Client: The target is the viral A-type inclusion protein from Roseivirga, or possibly one domain of it: MKKIFALFLITLFVVSCGDGYDRLAERDKVIDVHDEVMPKLGEVMNLRKQVLNKVSEIEGDSSKVESLRDLAMQLDDARKGMMTWMNDWSKTSAKHVNGESTVDEQKAYFAAEMKRVTKVKDDINSSIDEAKEVLK

My starting nanobody is: QVQLQESGGGLVQAGGSLRLSCAASGNISSRYAMGWYRQAPGKEREFVAAIHSSGRTKYADSVKGRFTISRDNAKNTVYLQMNSLKPEDTAVYYCASGYQAYWGQGTQVTVSS

A model of the two together, with the target as the first chain:
């Protein structure tokens, strides 16, 4: 009776007095960035196709042709960046999502993943913006 | 509107160094690919170096190992560090952004033998 009550009180105080870290909220923030830009991958590949069609129409301007082929590469690299992130996430996230790591490990993991997925978003959005500017 | 302004050109001896700067309007240096091109008298404008929004860089074969492109997004500025300069590097150097959608007015680099 006393041991169970003392354990229950210790558990309640630890929960009530914790640092307030919510790993599932942090996971959700990372997934929200992914979900924002994942639907844009079709647009990335469509714009890449349009850029390459423009290249085929250019005569006598080799530096412009090379520049537009480089844009097509940037568009494909942006798509590959999402695929790579998703693959890495699928292999590494479960123990942190499930609370099978320390709070310090969870904080570090989700902060790093937020940075990585934000770069994926920025690369996708930048490649789309530049392709649209070029194709005007 | 994108506005680009080059600076840092001048006269230098062969073997010397120069650093070119390209000031861009707004946050263009972080959002768009930025590049350097050059045009010598009587020649076509040619690619020198590029830095993409992702941070990826690319160089013409003729300048690899001698030239370095870099970016300072806080200053909205792109740099071209040119080392081991040769007389054949003499040209007007142009900054461009958005895969040649926008151009600066150019800065003269003259390398004397």
């Amino acid at each position: 009776m006393k041991k169970i009550f003392a354990l229950f009180l210790i558990t309640l105080f630890v929960v009530s007095c914790g640092d307030g870290y919510d790993r599932l909220a942090e996971r959700d923030k990372v997934i929200d960035v992914h979900d924002e830009v994942m639907p844009k991958l079709g647009e990335v590949m469509n714009l890449r196709k349009q850029v390459l069609n423009k290249v085929s129409e250019i005569e006598g301007d080799s530096s412009k042709v090379e520049s537009l082929r480089d844009l097509a590469m940037q568009l494909d690299d942006a798509r590959k960046g999402m695929m790579t992130w998703m693959n890495d996430w699928s292999k590494t996230s479960a123990k942190h999502v499930n609370g099978e790591s320390t709070v310090d490990e969870q904080k570090a993991y989700f902060a790093a993943e937020m940075k990585r997925v934000t770069k994926v978003k920025d690369d996708i959005n930048s490649s789309i913006d530049e392709a649209k500017e070029v194709l005007k | 509107q994108v506005q680009l302004q080059e600076s840092g050109g001048g006269l230098v001896q062969a073997g010397g160094s120069l650093r070119l700067s390209c000031a861009a309007s707004g946050n263009i240096s972080s959002r768009y690919a930025m590049g350097w091109y050059r045009q010598a008298p009587g020649k076509e404008r040619e690619f020198v170096a590029a830095i993409h929004s992702s941070g990826r860089t690319k160089y013409a074969d003729s300048v690899k190992g001698r030239f370095t492109i870099s970016r300072d997004n806080a200053k909205n500025t792109v740099y071209l560090q040119m080392n081991s300069l040769k007389p054949e590097d003499t040209a007007v150097y142009y900054c461009a952004s958005g895969y040649q959608a926008y151009w600066g007015q150019g800065t003269q680099v003259t390398v004397s033998s």

Where does it sit?

Consultant: On an acidic helical face spanning target residues S63 to D77 and K119 to V134, with each chain numbered sequentially. All structures and binding outcomes here are computed, not measured.

Client: Is it worth changing the binder's H to S at position 52, Y to F at 99 and Q to G at 100?

Consultant: Probably not; predicted binding falls sharply. H52 hydrogen-bonds to target D70, Y99 rests against D70, L71 and E130, and Q100 hydrogen-bonds to S63. The candidate has no reliable placement, and no single mutation can be blamed.

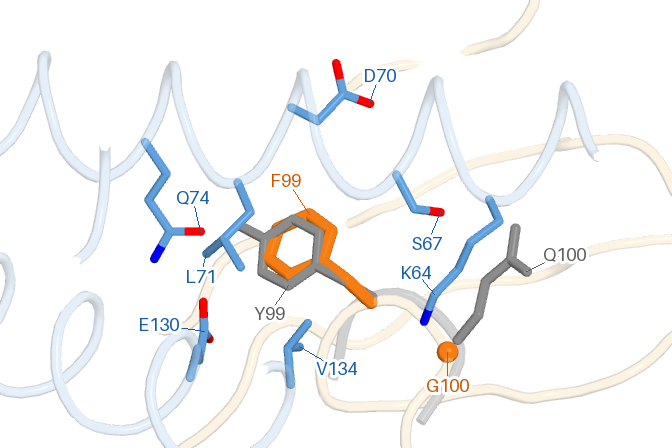
Positions 99 (Y to F) and 100 (Q to G) near target S67, D70 and L71, with old side chains gray, new ones orange and target residues blue. Each close-up shows one of several predicted models, with close polar atoms joined by dashes; the description keeps to bonds found in a majority of the models.

Client: Does K to V at position 58 bind more tightly or loosely than the incumbent, my best design so far?

Consultant: Far more loosely, by prediction, with no dependable pose. Valine cannot make K58's salt bridge to target E66, which may explain it.

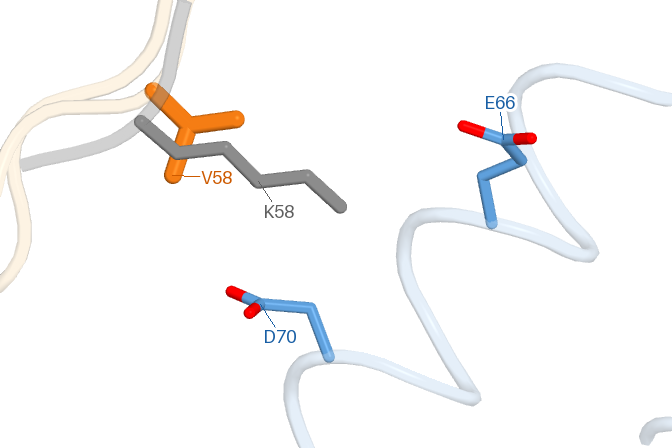
K to V at 58, with target E66 and D70.

Client: After R to N at position 31, is binding more or less avid?

Consultant: Much less, the prediction says. R31 only grazes target S126, D129 and E130, and asparagine grazes just S126, while binder S53 gains a hydrogen bond to Q74. Contacts explain little; perhaps positive charge matters here.

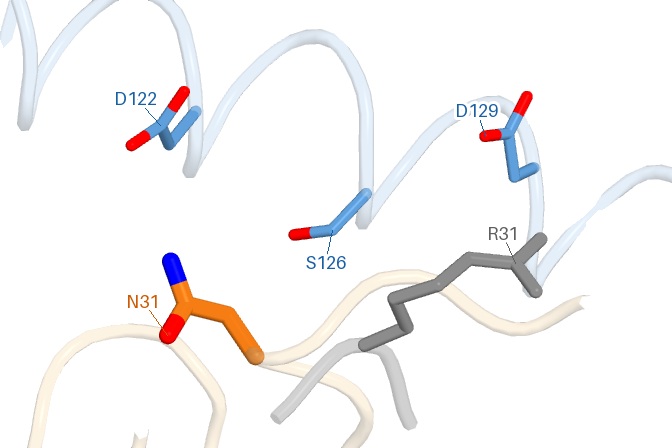
R to N at 31, with target D122, S126 and D129.

Client: Worth trying Y to F at position 32, S to G at 53 and G to A at 98?

Consultant: Probably, yes. A gain is predicted, making this the incumbent. Y32 lies against target E130; F32 also covers D129 and E133. Positions 53 and 98 remain marginal, while binder R31 settles against D122 and S126. Closer packing may help, but the mutations share the credit.

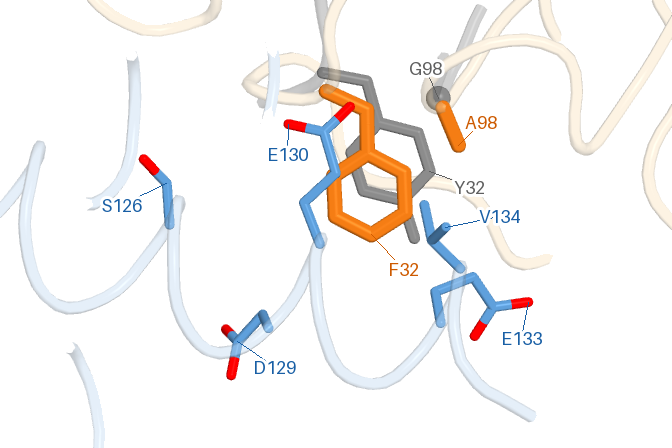
Y to F at 32 and G to A at 98, with target D129, E130, E133 and V134.

Client: Tighter or looser with A to P at position 33?

Consultant: Much looser in the model, with no convincing placement. A33's backbone hydrogen-bonds to target E130, and proline lacks the amide hydrogen that bond probably needs.

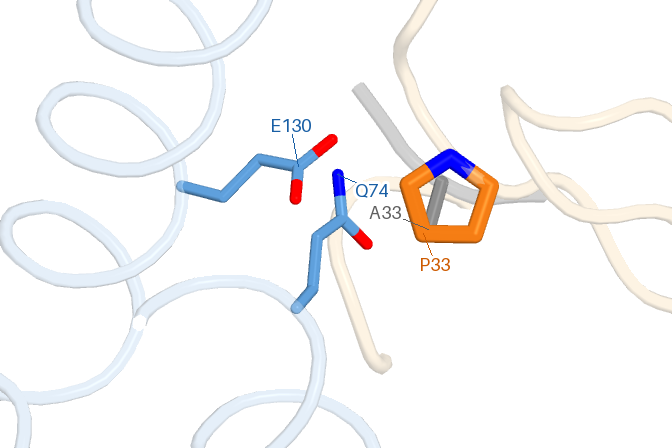
A to P at 33, with target Q74 and E130.

Client: More or less avid after S to N at position 54, Y to F at 99 and Q to G at 100?

Consultant: Less, by prediction. Position 54 loses hydrogen bonds to target Q74 and K119, and position 100 loses those to S63. F99 keeps its packing and adds Q74. New bonds from binder H52 to Q74 and K58 to E66 apparently cannot compensate.

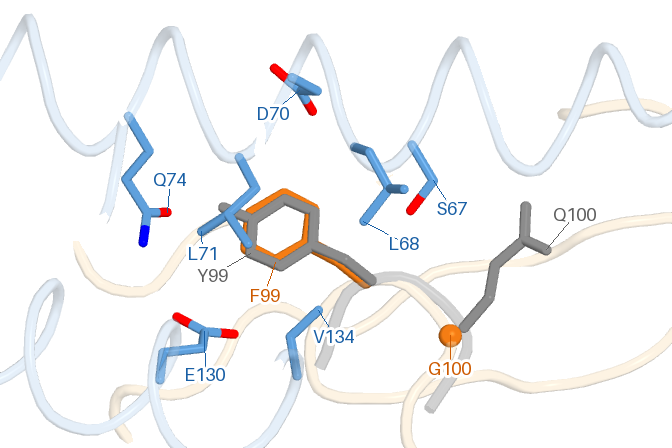
Y to F at 99 and Q to G at 100, with target S67, L71 and Q74.

Client: Is G to D at position 53, Q to E at 100 and Y to F at 102 worthwhile?

Consultant: Probably not; a steep fall is predicted, and the pose is uncertain. Two new acids may be repelled by this face, and phenylalanine cannot keep Y102's hydrogen bond to target E133.

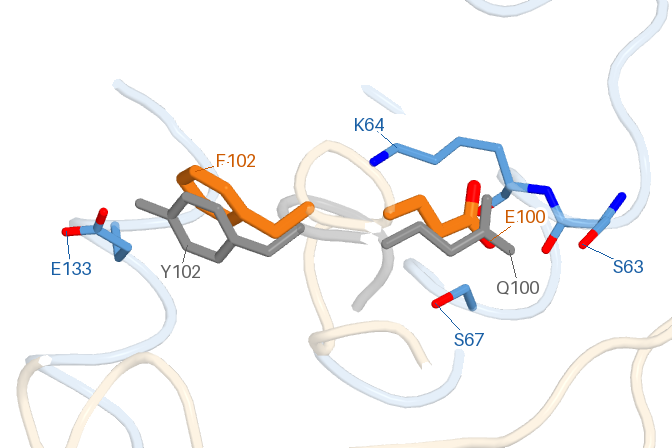
Q to E at 100 and Y to F at 102, overlaid on the incumbent's pose near target S63 and E133.

Client: How tightly does it bind with R to F at position 31, F to I at 32 and Y to V at 102?

Consultant: Far more loosely, according to the model, which cannot place it reliably. The mutations remove R31's salt bridge to target D122 and both rings beside E133; any could matter.

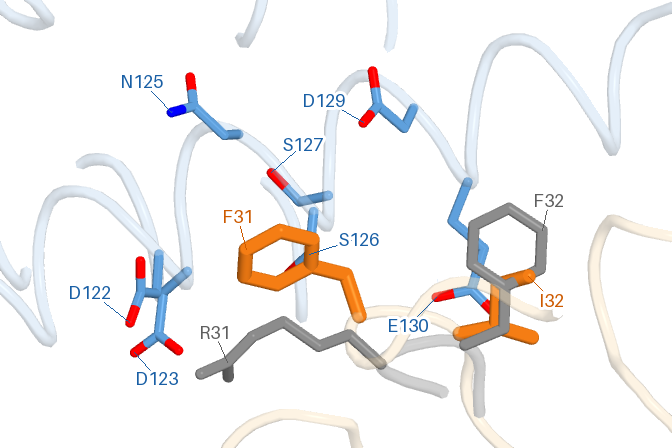
R to F at 31 and F to I at 32, overlaid on the incumbent's pose near target D122, S126 and E130.

Client: And after H to K at position 52, A to N at 98 and Q to G at 100?

Consultant: Much less avid binding is predicted, without a trustworthy pose. H52 fits against target D70 and Q74, A98 skims E130 and V134, and Q100 bonds to S63. Added positive charge evidently does not rescue this combination.

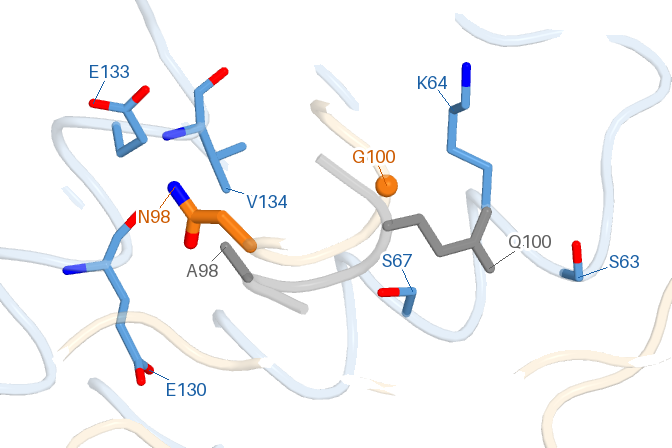
Q to G at 100 and A to N at 98, with target S63, E130 and V134.

Client: Is R to F at position 31, A to P at 33 and S to N at 54 worth making?

Consultant: Probably not; expect a large loss. No clear pose emerges. The original residues bond to target D122, E130 and K119 respectively, and the proline alone already gives a similar result.

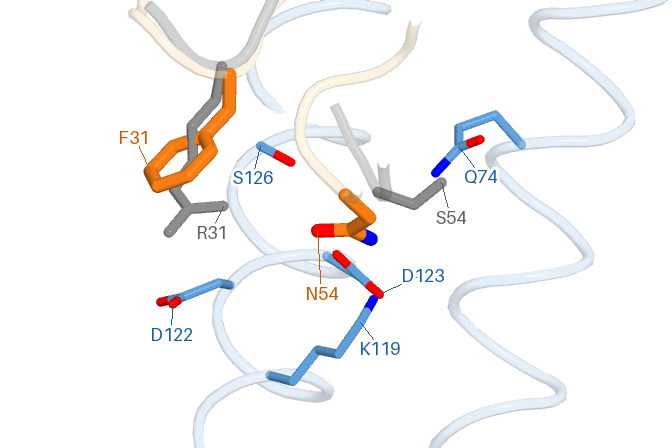
R to F at 31 and S to N at 54, overlaid on the incumbent's pose near target K119 and D122.

Client: Does F to D at position 32 tighten or loosen binding?

Consultant: It loosens predicted binding greatly, leaving the placement unresolved. Aspartate replaces a ring lying across target D129, E130 and E133, probably trading packing for repulsion.

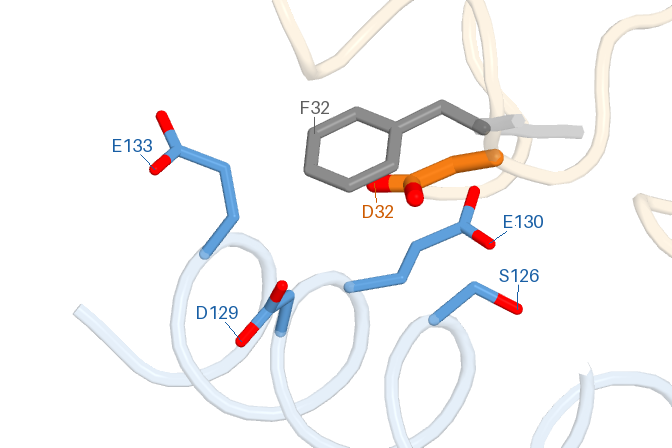
F to D at 32, overlaid on the incumbent's pose near target D129, E130 and E133.

Client: More or less avid with only Y to F at position 99?

Consultant: More avid, by prediction, so it becomes the incumbent. The ring keeps target D70, L71 and E130, exchanges V134 for Q74, and adds a backbone hydrogen bond to S67, though binder S54 loses its Q74 bond. Shedding the hydroxyl may suit the greasy L71. The earlier losses involving this mutation thus probably stem from its companions.

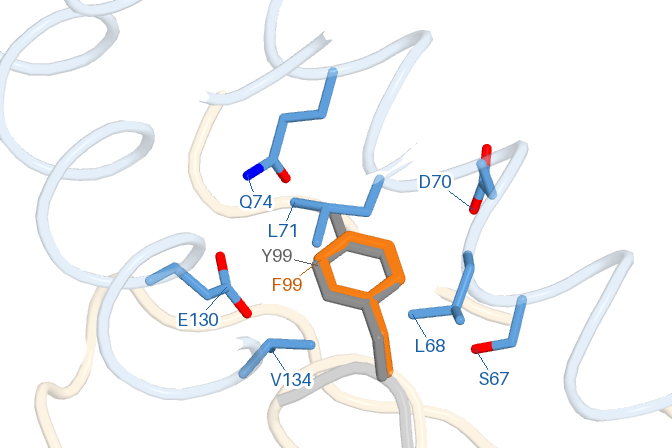
Y to F at 99, with target S67, D70, L71 and Q74.

Client: Would G to R at position 53 pay off?

Consultant: Probably not; predicted binding falls. Glycine hardly meets the target, whereas arginine presses against S126. Binder R31 leaves D122 and S126 for salt bridges with D129 and E133, suggesting it is crowded out.

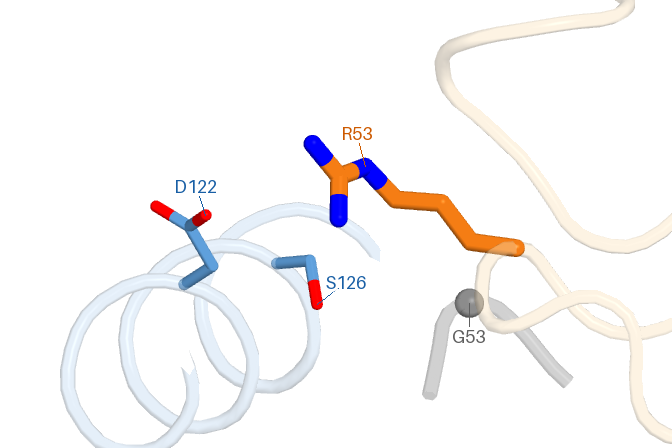
G to R at 53, with target D122 and S126.

Client: Tighter or looser with R to K at position 31?

Consultant: Neither; predicted binding is about equal, and the incumbent stays. Lysine keeps target S126 but loses the D122 salt bridge, while binder K58 gains one with D70. Given the asparagine result, charge may matter more than that particular bridge.

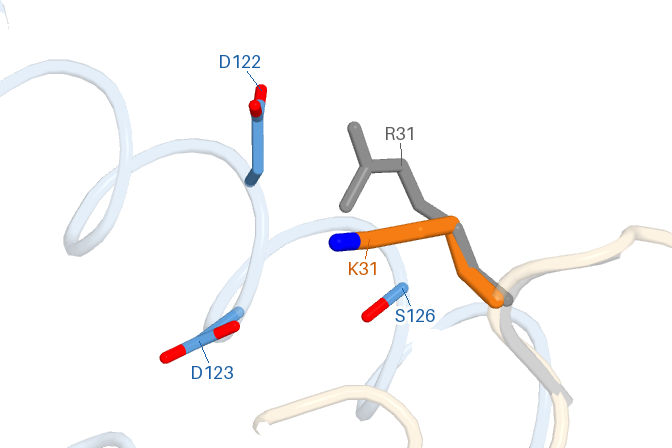
R to K at 31, with target D122 and S126.

Client: How avid is it after F to S at position 32, R to D at 56 and F to H at 99?

Consultant: Far less so in the prediction, with no credible pose. Both phenylalanines turn polar, and an acid replaces R56's salt bridge to target D77. Their separate effects are unknown.

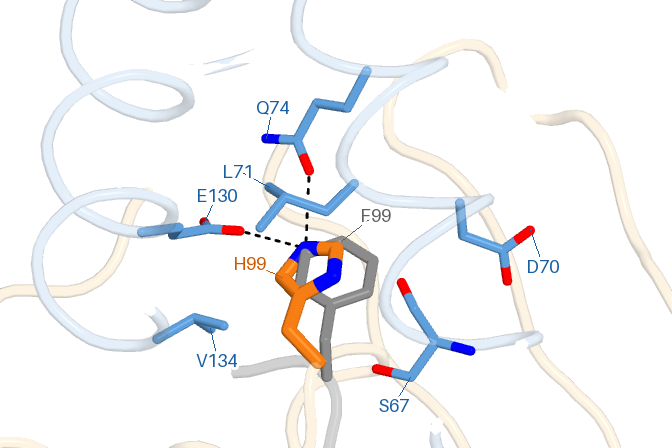
F to H at 99, with target D70, L71 and E130.

Client: Is R to W at position 56 worth it?

Consultant: Probably not; weaker binding is expected. Tryptophan keeps the contact with target M73 but loses the D77 salt bridge, and binder H52 and S54 lose hydrogen bonds to D70 and K119. New contacts elsewhere, including K58 with D70, seem insufficient.

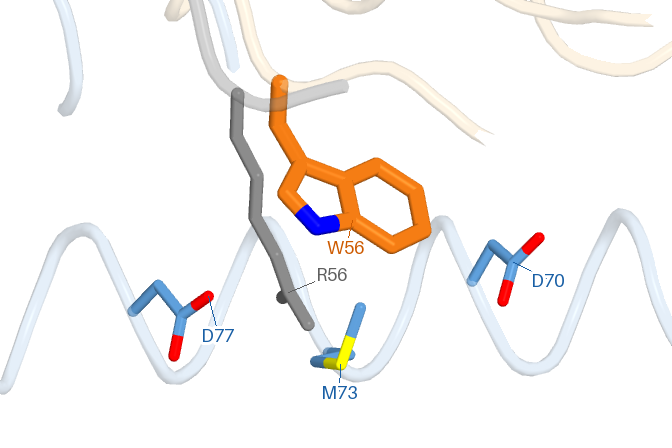
R to W at 56, with target M73 and D77.

Client: Which design comes out best, and what does this target want?

Consultant: The incumbent carrying F32, G53, A98 and F99, confidently placed and predicted to bind far better than the start: QVQLQESGGGLVQAGGSLRLSCAASGNISSRFAMGWYRQAPGKEREFVAAIHGSGRTKYADSVKGRFTISRDNAKNTVYLQMNSLKPEDTAVYYCASAFQAYWGQGTQVTVSS

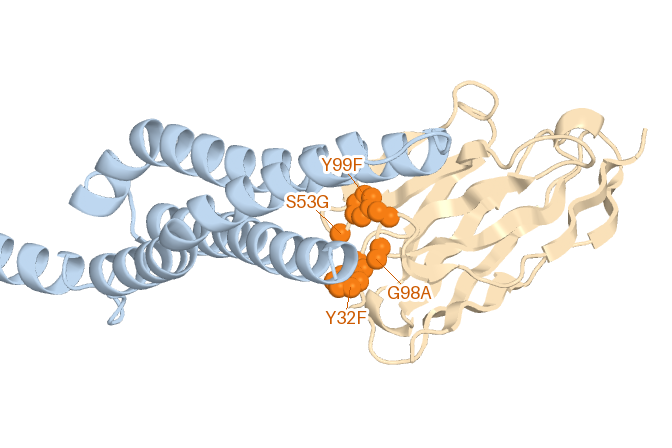
The final complex, target pale blue and binder pale orange, with mutated side chains as orange spheres.

Consultant: The predictions favor phenylalanine at binder position 32, across target D129, E130 and E133, and at 99, against D70, L71 and Q74. They favor positive charge at 31, arginine at 56 for D77, and probably lysine at 58, although its salt bridges come and go. Keep A33's backbone free to bond with E130, and keep 53 small. H52, S54, Q100 and Y102 supply hydrogen bonds worth preserving, though none is mutated alone. Avoid proline at 33, new acids facing this surface, and trading the basic residues for uncharged ones.